# Editing a nanobody against receptor-type tyrosine-protein phosphatase beta

The target is a fibronectin type-III domain of human receptor-type tyrosine-protein phosphatase beta: PLAVLQLRVKHANETSLSIMWQTPVAEWEKYIISLADRDLLLIHKSLSKDAKEFTFTDLVPGRKYMATVTSISGDLKNSSSVKGRT

The starting binder is a 118-residue nanobody: EVQLVESGGGLVQPGGSLRLSCAASDYTFSSYIMGWYRQAPGKGREFVAAIDDDGITSYADSVKGRFTISRDNSKNTVYLQMNSLRAEDTAVYYCAANRGRSSAKFYWGQGTQVTVSS

Co-folded model of the target and the binder:
Amino acid sequence: PLAVLQLRVKHANETSLSIMWQTPVAEWEKYIISLADRDLLLIHKSLSKDAKEFTFTDLVPGRKYMATVTSISGDLKNSSSVKGRT
Amino acid sequence: EVQLVESGGGLVQPGGSLRLSCAASDYTFSSYIMGWYRQAPGKGREFVAAIDDDGITSYADSVKGRFTISRDNSKNTVYLQMNSLRAEDTAVYYCAANRGRSSAKFYWGQGTQVTVSS
């Protein structure tokens, strides 16, 4: 599958980070959403193919995070990432 | 608050297997994303495996095909089956829990030592 398009930060405040994207131009079945603080993966959750946004809550203020959206089709995957700061 | 207790660590030869268990004290266990992390001496903590509240699993590339995470919500327990162990798998393994939206509510166990040595 291809990665999601236009992955970007929708909104951020002291404790939350919202991201949004457009669907890939090729077939996919679902997404995996992840959030990392440097090398440490903090959140890893599946979302349906209908998802176009996700909000991470209860984050540490003033911290940089890397959010990644991974498109899944069978054993194949592709991903896009964006940095955000609370 | 969730309390997590790991067990099952030990000393094993390369190529061997171990099964780690993590028992949780919280009746809302089924709503948590559960994970295993590890920390080798002199290194930072790294992700090993996760299983979300829908049962979807994810693995670090270094352990794919060798480790299997599973959960039993009736026993409030998450497991890590580790096969084909290598010396580089030596680390303290930590169980962790979060609600899938929060790093500030990330709960950790005390850790269990896994040593792979010939």
């Amino acid at each position: 599958p291809l990665a999601v398009l236009q992955l970007r930060v929708k909104h951020a405040n002291e404790t939350s980070l919202s991201i949004m994207w457009q669907t890939p131009v090729a077939e996919w079945e679902k997404y995996i959403i992840s959030l990392a603080d440097r090398d440490l993966l903090l959140i890893h959750k599946s979302l349906s193919k209908d998802a176009k946004e996700f909000t991470f809550t209860d984050l540490v203020p003033g911290r940089k995070y890397m959010a990644t959206v991974t498109s899944i089709s069978g054993d194949l995957k592709n991903s896009s990432s964006v940095k955000g700061r609370t | 608050e969730v309390q997590l207790v790991e067990s099952g660590g030990g000393l094993v030869q390369p190529g061997g297997s171990l099964r780690l268990s993590c028992a949780a004290s919280d009746y809302t266990f089924s709503s948590y994303i559960m994970g295993w992390y590890r920390q080798a001496p002199g290194k930072g903590r790294e992700f090993v495996a996760a299983i979300d509240d829908d049962g979807i699993t994810s693995y670090a590339d270094s352990v794919k095909g060798r480790f299997t995470i599973s959960r039993d919500n009736s026993k409030n327990t998450v497991y890590l089956q580790m096969n084909s162990l290598r010396a580089e798998d030596t680390a303290v393994y930590y169980c962790a829990a979060n609600r899938g939206r929060s790093s500030a509510k990330f709960y950790w166990g005390q850790g269990t030592q896994v040593t792979v040595s010939s």

The target site comprises strand residues I32, L40–S46 and F54–T57, with loop residues D39, D58 and L59. Numbering is sequential along each chain, not by antibody convention.

Every structure and binding effect here is computed rather than measured. Each step edits the incumbent, the best design so far.

## Step 1: D52S and F106V

Problem. Binder D52, in CDR2, hydrogen-bonds to target S46; F106, in CDR3, rests against target L42. Are D52S and F106V bad news for binding?

Solution. Yes, predicted binding suffers, and both are dropped. No reliable pose emerges. The shorter side chains may fall short of their partners, but neither edit is isolated.

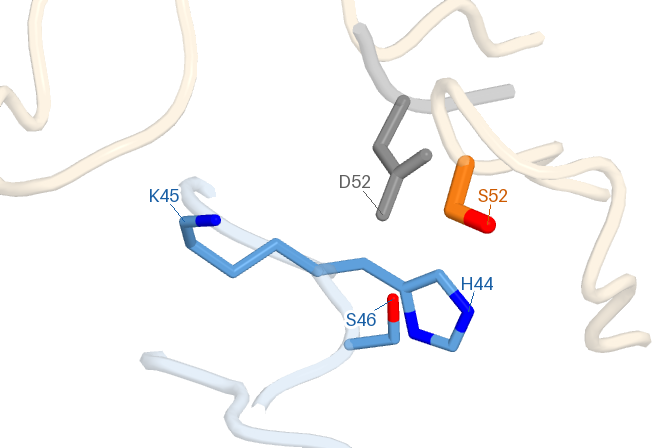
D52S near target H44, K45 and S46, with the old side chain gray, the new one orange and target residues blue. Only one of the repeated predictions is pictured each time, with dashes for its possible hydrogen bonds; some don't hold up in repeat predictions, and the text doesn't count them.

## Step 2: G100T

Problem. Binder G100, in CDR3, grazes target I43. Is the G100T variant a weaker or stronger partner?

Solution. Weaker, by prediction, so glycine stays. The pose is uncertain; perhaps the loop needs glycine's flexibility or small size.

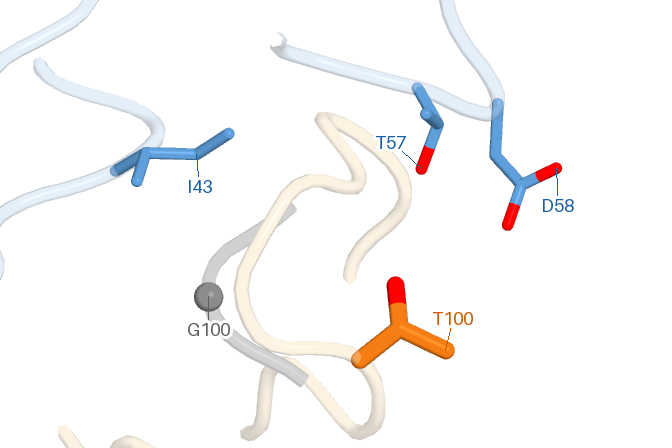
G100T laid onto the earlier pose, near target I43, T57 and D58.

## Step 3: S102Y and A104R

Problem. In CDR3, S102 hydrogen-bonds to target D58's backbone, and A104 brushes target D58 and L59. With S102Y and A104R, does the binder hold on differently?

Solution. Yes, it is predicted to lose hold, and the incumbent stands. Two bulky residues might crowd the loop, though there is no dependable pose to check.

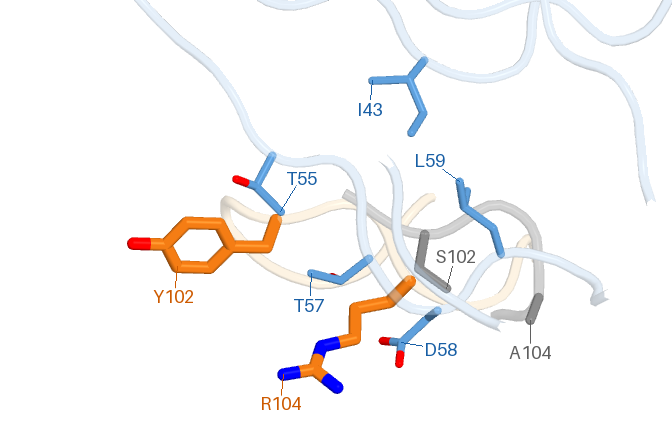
S102Y and A104R laid onto the earlier pose, near target I43, T55, T57, D58 and L59.

## Step 4: S58A and F106L

Problem. Binder S58, in CDR2, touches and hydrogen-bonds to target H44, while F106 meets target L42. Do S58A and F106L spell trouble?

Solution. No, predicted binding rises, and both carry forward. A58 still lies against target H44, while L106 only skims target L42. Binder D54, R101 and S102 gain contacts with target S46, K45 and F54, respectively, suggesting that the loops settle better.

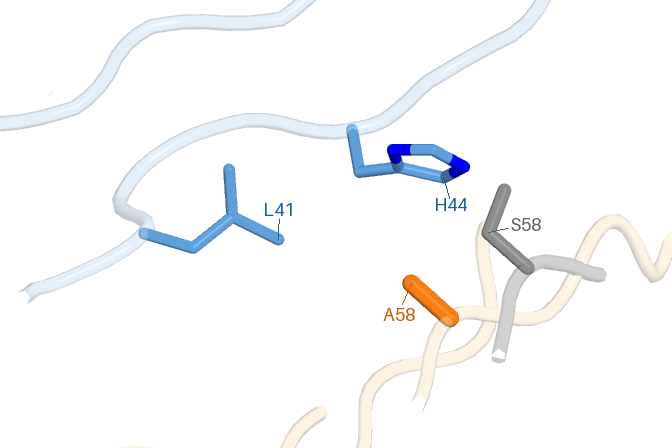
S58A beside target L41 and H44.

## Step 5: N98A

Problem. Binder N98, in CDR3, lightly touches target L42 and I43. Does N98A make a weaker or stronger partner?

Solution. Weaker in the model, so N98 stays. Alanine makes no lasting contact. Asparagine's amide, which bonds to target L42's backbone in the starting design, may still contribute.

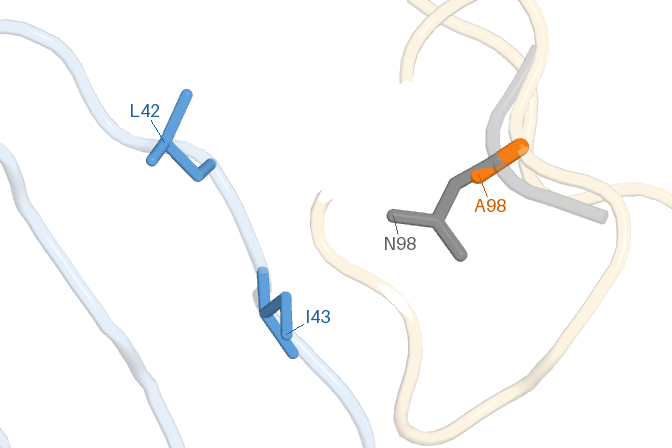
N98A beside target L42 and I43.

## Step 6: T57Y and K105R

Problem. Binder T57, in CDR2, grazes target H44; K105, in CDR3, grazes target D58. Do T57Y and K105R change the hold?

Solution. Not really; the prediction is about the same, and neither is kept. Both contacts remain glancing, which probably explains the tolerance.

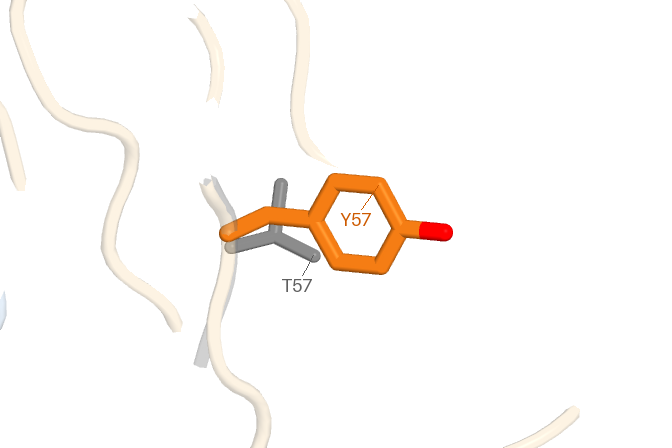
The binder's T57Y edit, with no target residue near enough to draw.

## Step 7: R101E and S103H

Problem. In CDR3, R101 leans on target K45, and S103 hydrogen-bonds to target D58. Are R101E and S103H bad news?

Solution. Yes, computed binding falls, and both are discarded. H103 bonds to target T57 and D58, but E101 only brushes target K45 despite their opposite charges. Lost packing may outweigh the added bond, though either edit could be responsible.

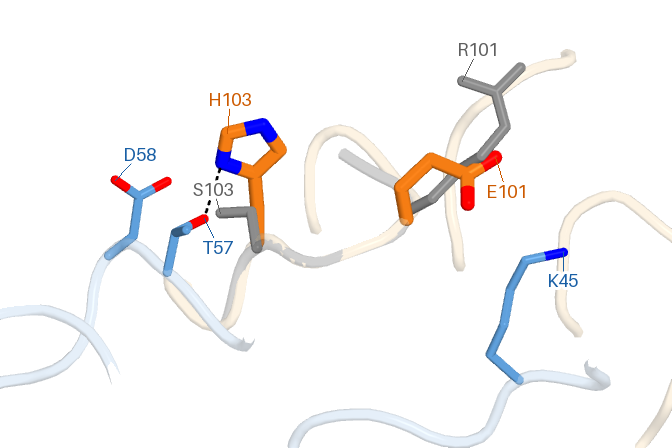
S103H and R101E with target K45, T57 and D58.

## Step 8: R101G and L106F

Problem. Binder R101 rests on target K45, and L106 skims target L42. Is the variant with R101G and L106F weaker or stronger?

Solution. Far weaker, the model says, and the incumbent remains. No trustworthy pose results. Glycine may loosen CDR3, but the pairing leaves that unproven.

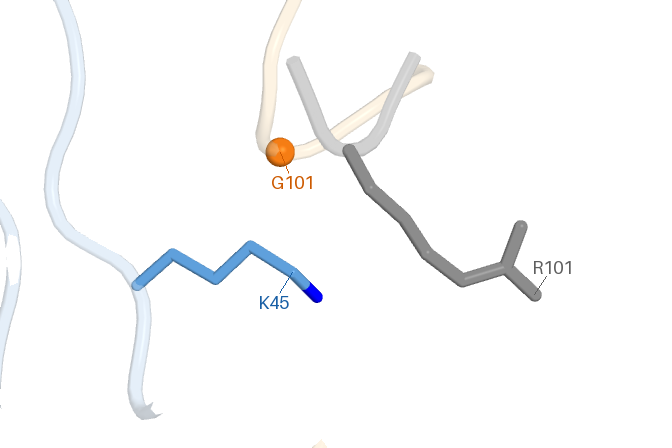
R101G beside target K45.

## Step 9: D52Q and D54L

Problem. In CDR2, D52 contacts target K45, and both D52 and D54 hydrogen-bond to target S46. Do D52Q and D54L alter the grip?

Solution. Yes, the predicted grip loosens, so both aspartates stay. Q52 bonds to target H44 and S46, but L54 finds no stable partner, and binder R101 loses its packing against target K45. Removing two negative charges near that lysine plausibly hurts.

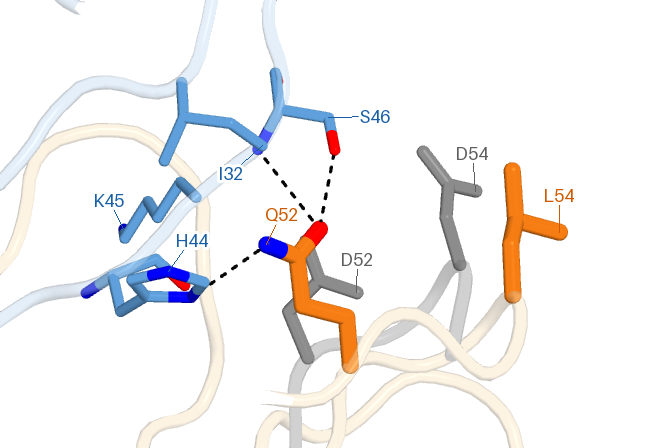
D52Q and D54L with target I32, H44, K45 and S46.

## Step 10: D54S and S102E

Problem. Binder D54 hydrogen-bonds to target S46; S102 touches target F54 and bonds to target T57. Do D54S and S102E harm binding?

Solution. Yes, modelled binding declines, and neither is retained. S54 merely grazes target S46. E102 lies against target F54 and T55 but keeps only the backbone bond to target T57. The lost side-chain hydrogen bonds are a likely cost.

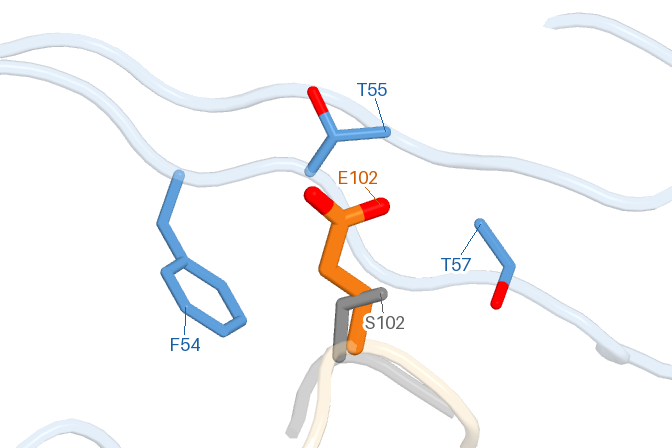
S102E with target F54, T55 and T57.

## Step 11: S103G and K105R

Problem. Binder S103 hydrogen-bonds to target D58, which binder K105 brushes. Do S103G and K105R make a weaker or stronger partner?

Solution. Weaker, as computed, so both are rejected. G103's backbone bonds to target T57, and R105 stays peripheral. Since K105R appears tolerated in step 6, losing serine's hydroxyl is the likelier cause.

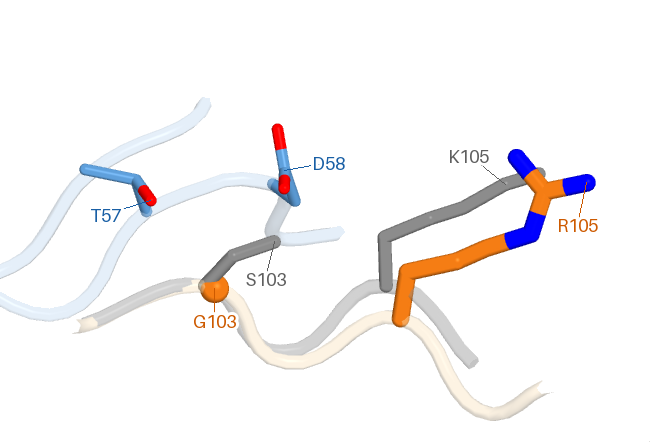
S103G and K105R with target T57 and D58.

## Step 12: R101P

Problem. Binder R101 sits against target K45. With R101P, does the binder hold on differently?

Solution. Yes, it is predicted to hold on better, and this variant becomes the incumbent. Proline preserves the contact, binder A50 and D52 now meet target H44, and binder D54 forms a salt bridge with target K45. Glutamate and glycine also remove the positive charge, yet appear in losing pairs, so proline's rigidity may be what helps.

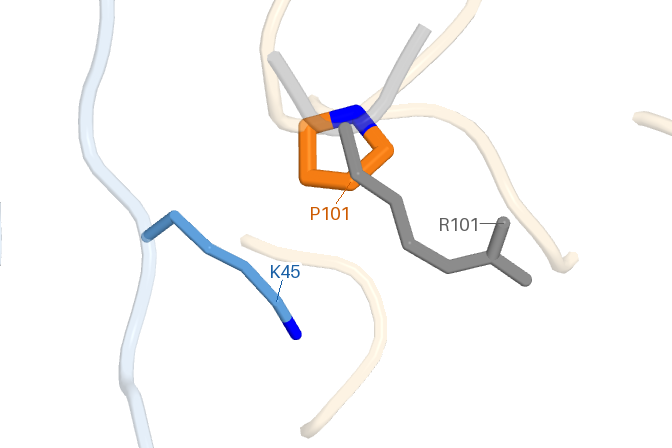
R101P beside target K45.

## Step 13: D52Y and A104F

Problem. Binder D52 engages target H44, K45 and S46; A104 touches target L42 and pairs backbones with target T57. Are D52Y and A104F bad news?

Solution. Yes, predicted binding suffers badly, and both are dropped. F104 spreads across target L35, L42, I43, K45, F54 and F56. However, Y52 loses the bonds to target S46, and binder D53 and D54 lose their salt bridges to target K45. Extra hydrophobic contact apparently cannot replace this polar network.

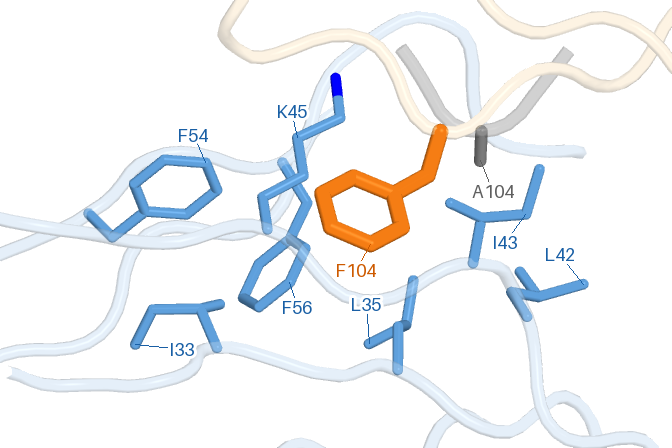
A104F among target I33, L35, L42, I43, K45, F54 and F56.

## Step 14: K105R

Problem. Binder K105 just reaches target D58. Is the K105R variant weaker or stronger?

Solution. Apparently neither, by prediction, so lysine stays. Arginine offers the same charge and the same faint contact. This supports blaming S103G in step 11.

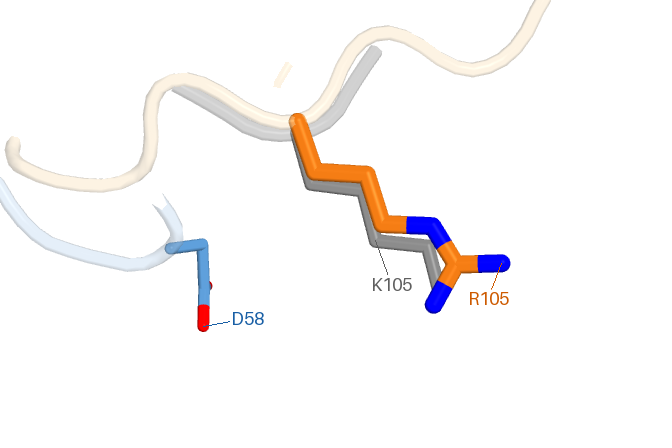
K105R beside target D58.

## Step 15: D53E and N98P

Problem. Binder D53, in CDR2, forms a salt bridge with target K45; N98 bonds to target L42's backbone. Do D53E and N98P change the hold?

Solution. Yes, the modelled hold weakens greatly, and the incumbent stands. E53 only brushes target S46, P98 loses steady contact, and binder D54 switches from target K45 to target K30. Side-chain length may matter as well as charge, although proline could also distort CDR3.

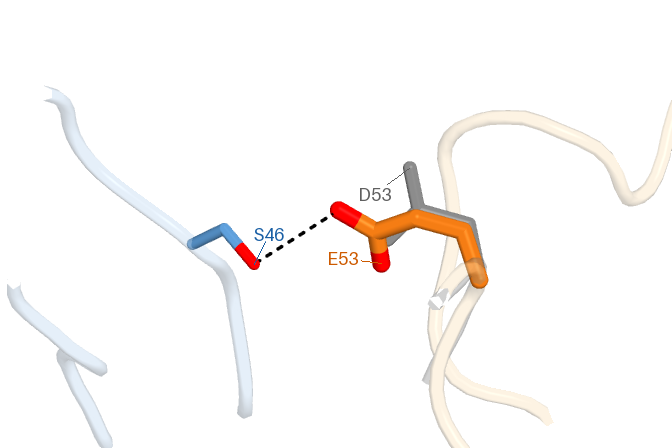
D53E near target S46, with the old binder laid onto the new pose.

## Step 16: D52G and S103R

Problem. Binder D52 contacts target H44 through S46, and S103 bonds to target D58. Do D52G and S103R spell trouble?

Solution. Yes, predicted binding drops sharply, and neither survives. The binder shifts: G52 has no lasting contact, R103 sits near target R63, and binder D53 loses its salt bridge. A missing anchor and charge repulsion may both contribute.

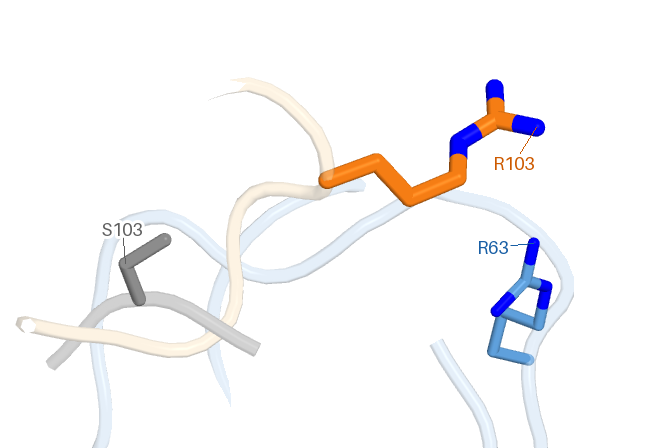
S103R near target R63, with the old binder laid onto the new pose.

## Step 17: I56S and L106F

Problem. Binder I56, in CDR2, touches target I32 and S46, and its backbone bonds to target H44. Binder L106 rests on target L42. Do I56S and L106F make a weaker or stronger partner?

Solution. Far stronger, by prediction, and both are kept. S56 adds a side-chain hydrogen bond to target H44, F106 maintains the contact with target L42, and binder K64 no longer lies near like-charged target K77. The new bond and reduced repulsion may help, but neither edit can take sole credit.

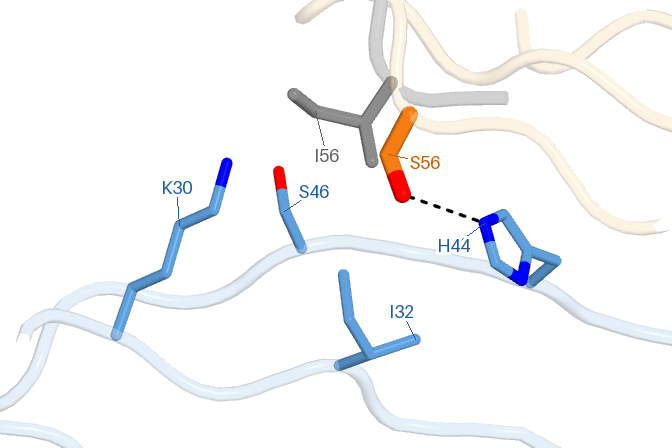
I56S with target K30, I32, H44 and S46.

## The final design

The best design overall carries I56S, S58A and R101P, with position 106 back to phenylalanine: EVQLVESGGGLVQPGGSLRLSCAASDYTFSSYIMGWYRQAPGKGREFVAAIDDDGSTAYADSVKGRFTISRDNSKNTVYLQMNSLRAEDTAVYYCAANRGPSSAKFYWGQGTQVTVSS

Its predicted binding is far better than the starting design's, and its interface is modelled with confidence.

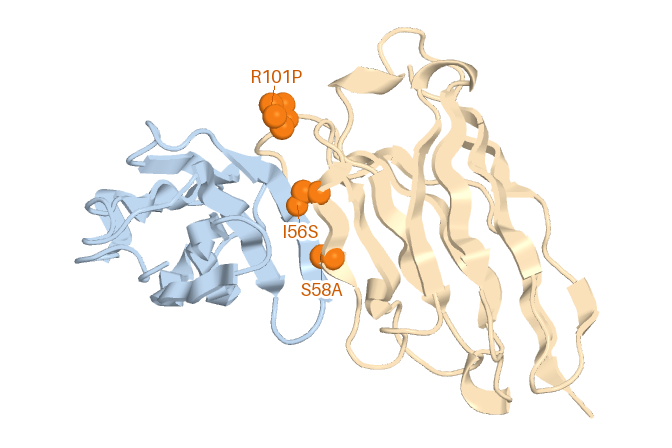
The final complex, target pale blue and binder pale orange, with side chains that differ from the start as orange spheres.

## What this target wants

The predictions favor short acidic side chains in CDR2, with binder D52, D53 and D54 facing target K45 and S46. Small residues, binder S56 and A58, appear to suit target H44, though each arrives with another edit.

In CDR3, they favor G100 and P101, probably for loop shape, and N98's amide against target L42's backbone. Compact binder residues S102, S103 and A104 supply hydrogen bonds along target T57 and D58. Binder F106 and framework Y37 and F47 cover target L40–L42 with aromatic rings, although the framework pair goes untested. Binder position 105 accepts lysine or arginine.

The predictions discourage replacing the CDR2 aspartates, removing N98's amide or S103's hydroxyl, and adding bulk at binder positions 102–104. Much of that evidence comes from paired edits, but it suggests that added contacts are a poor trade for the polar network around target K45 and S46.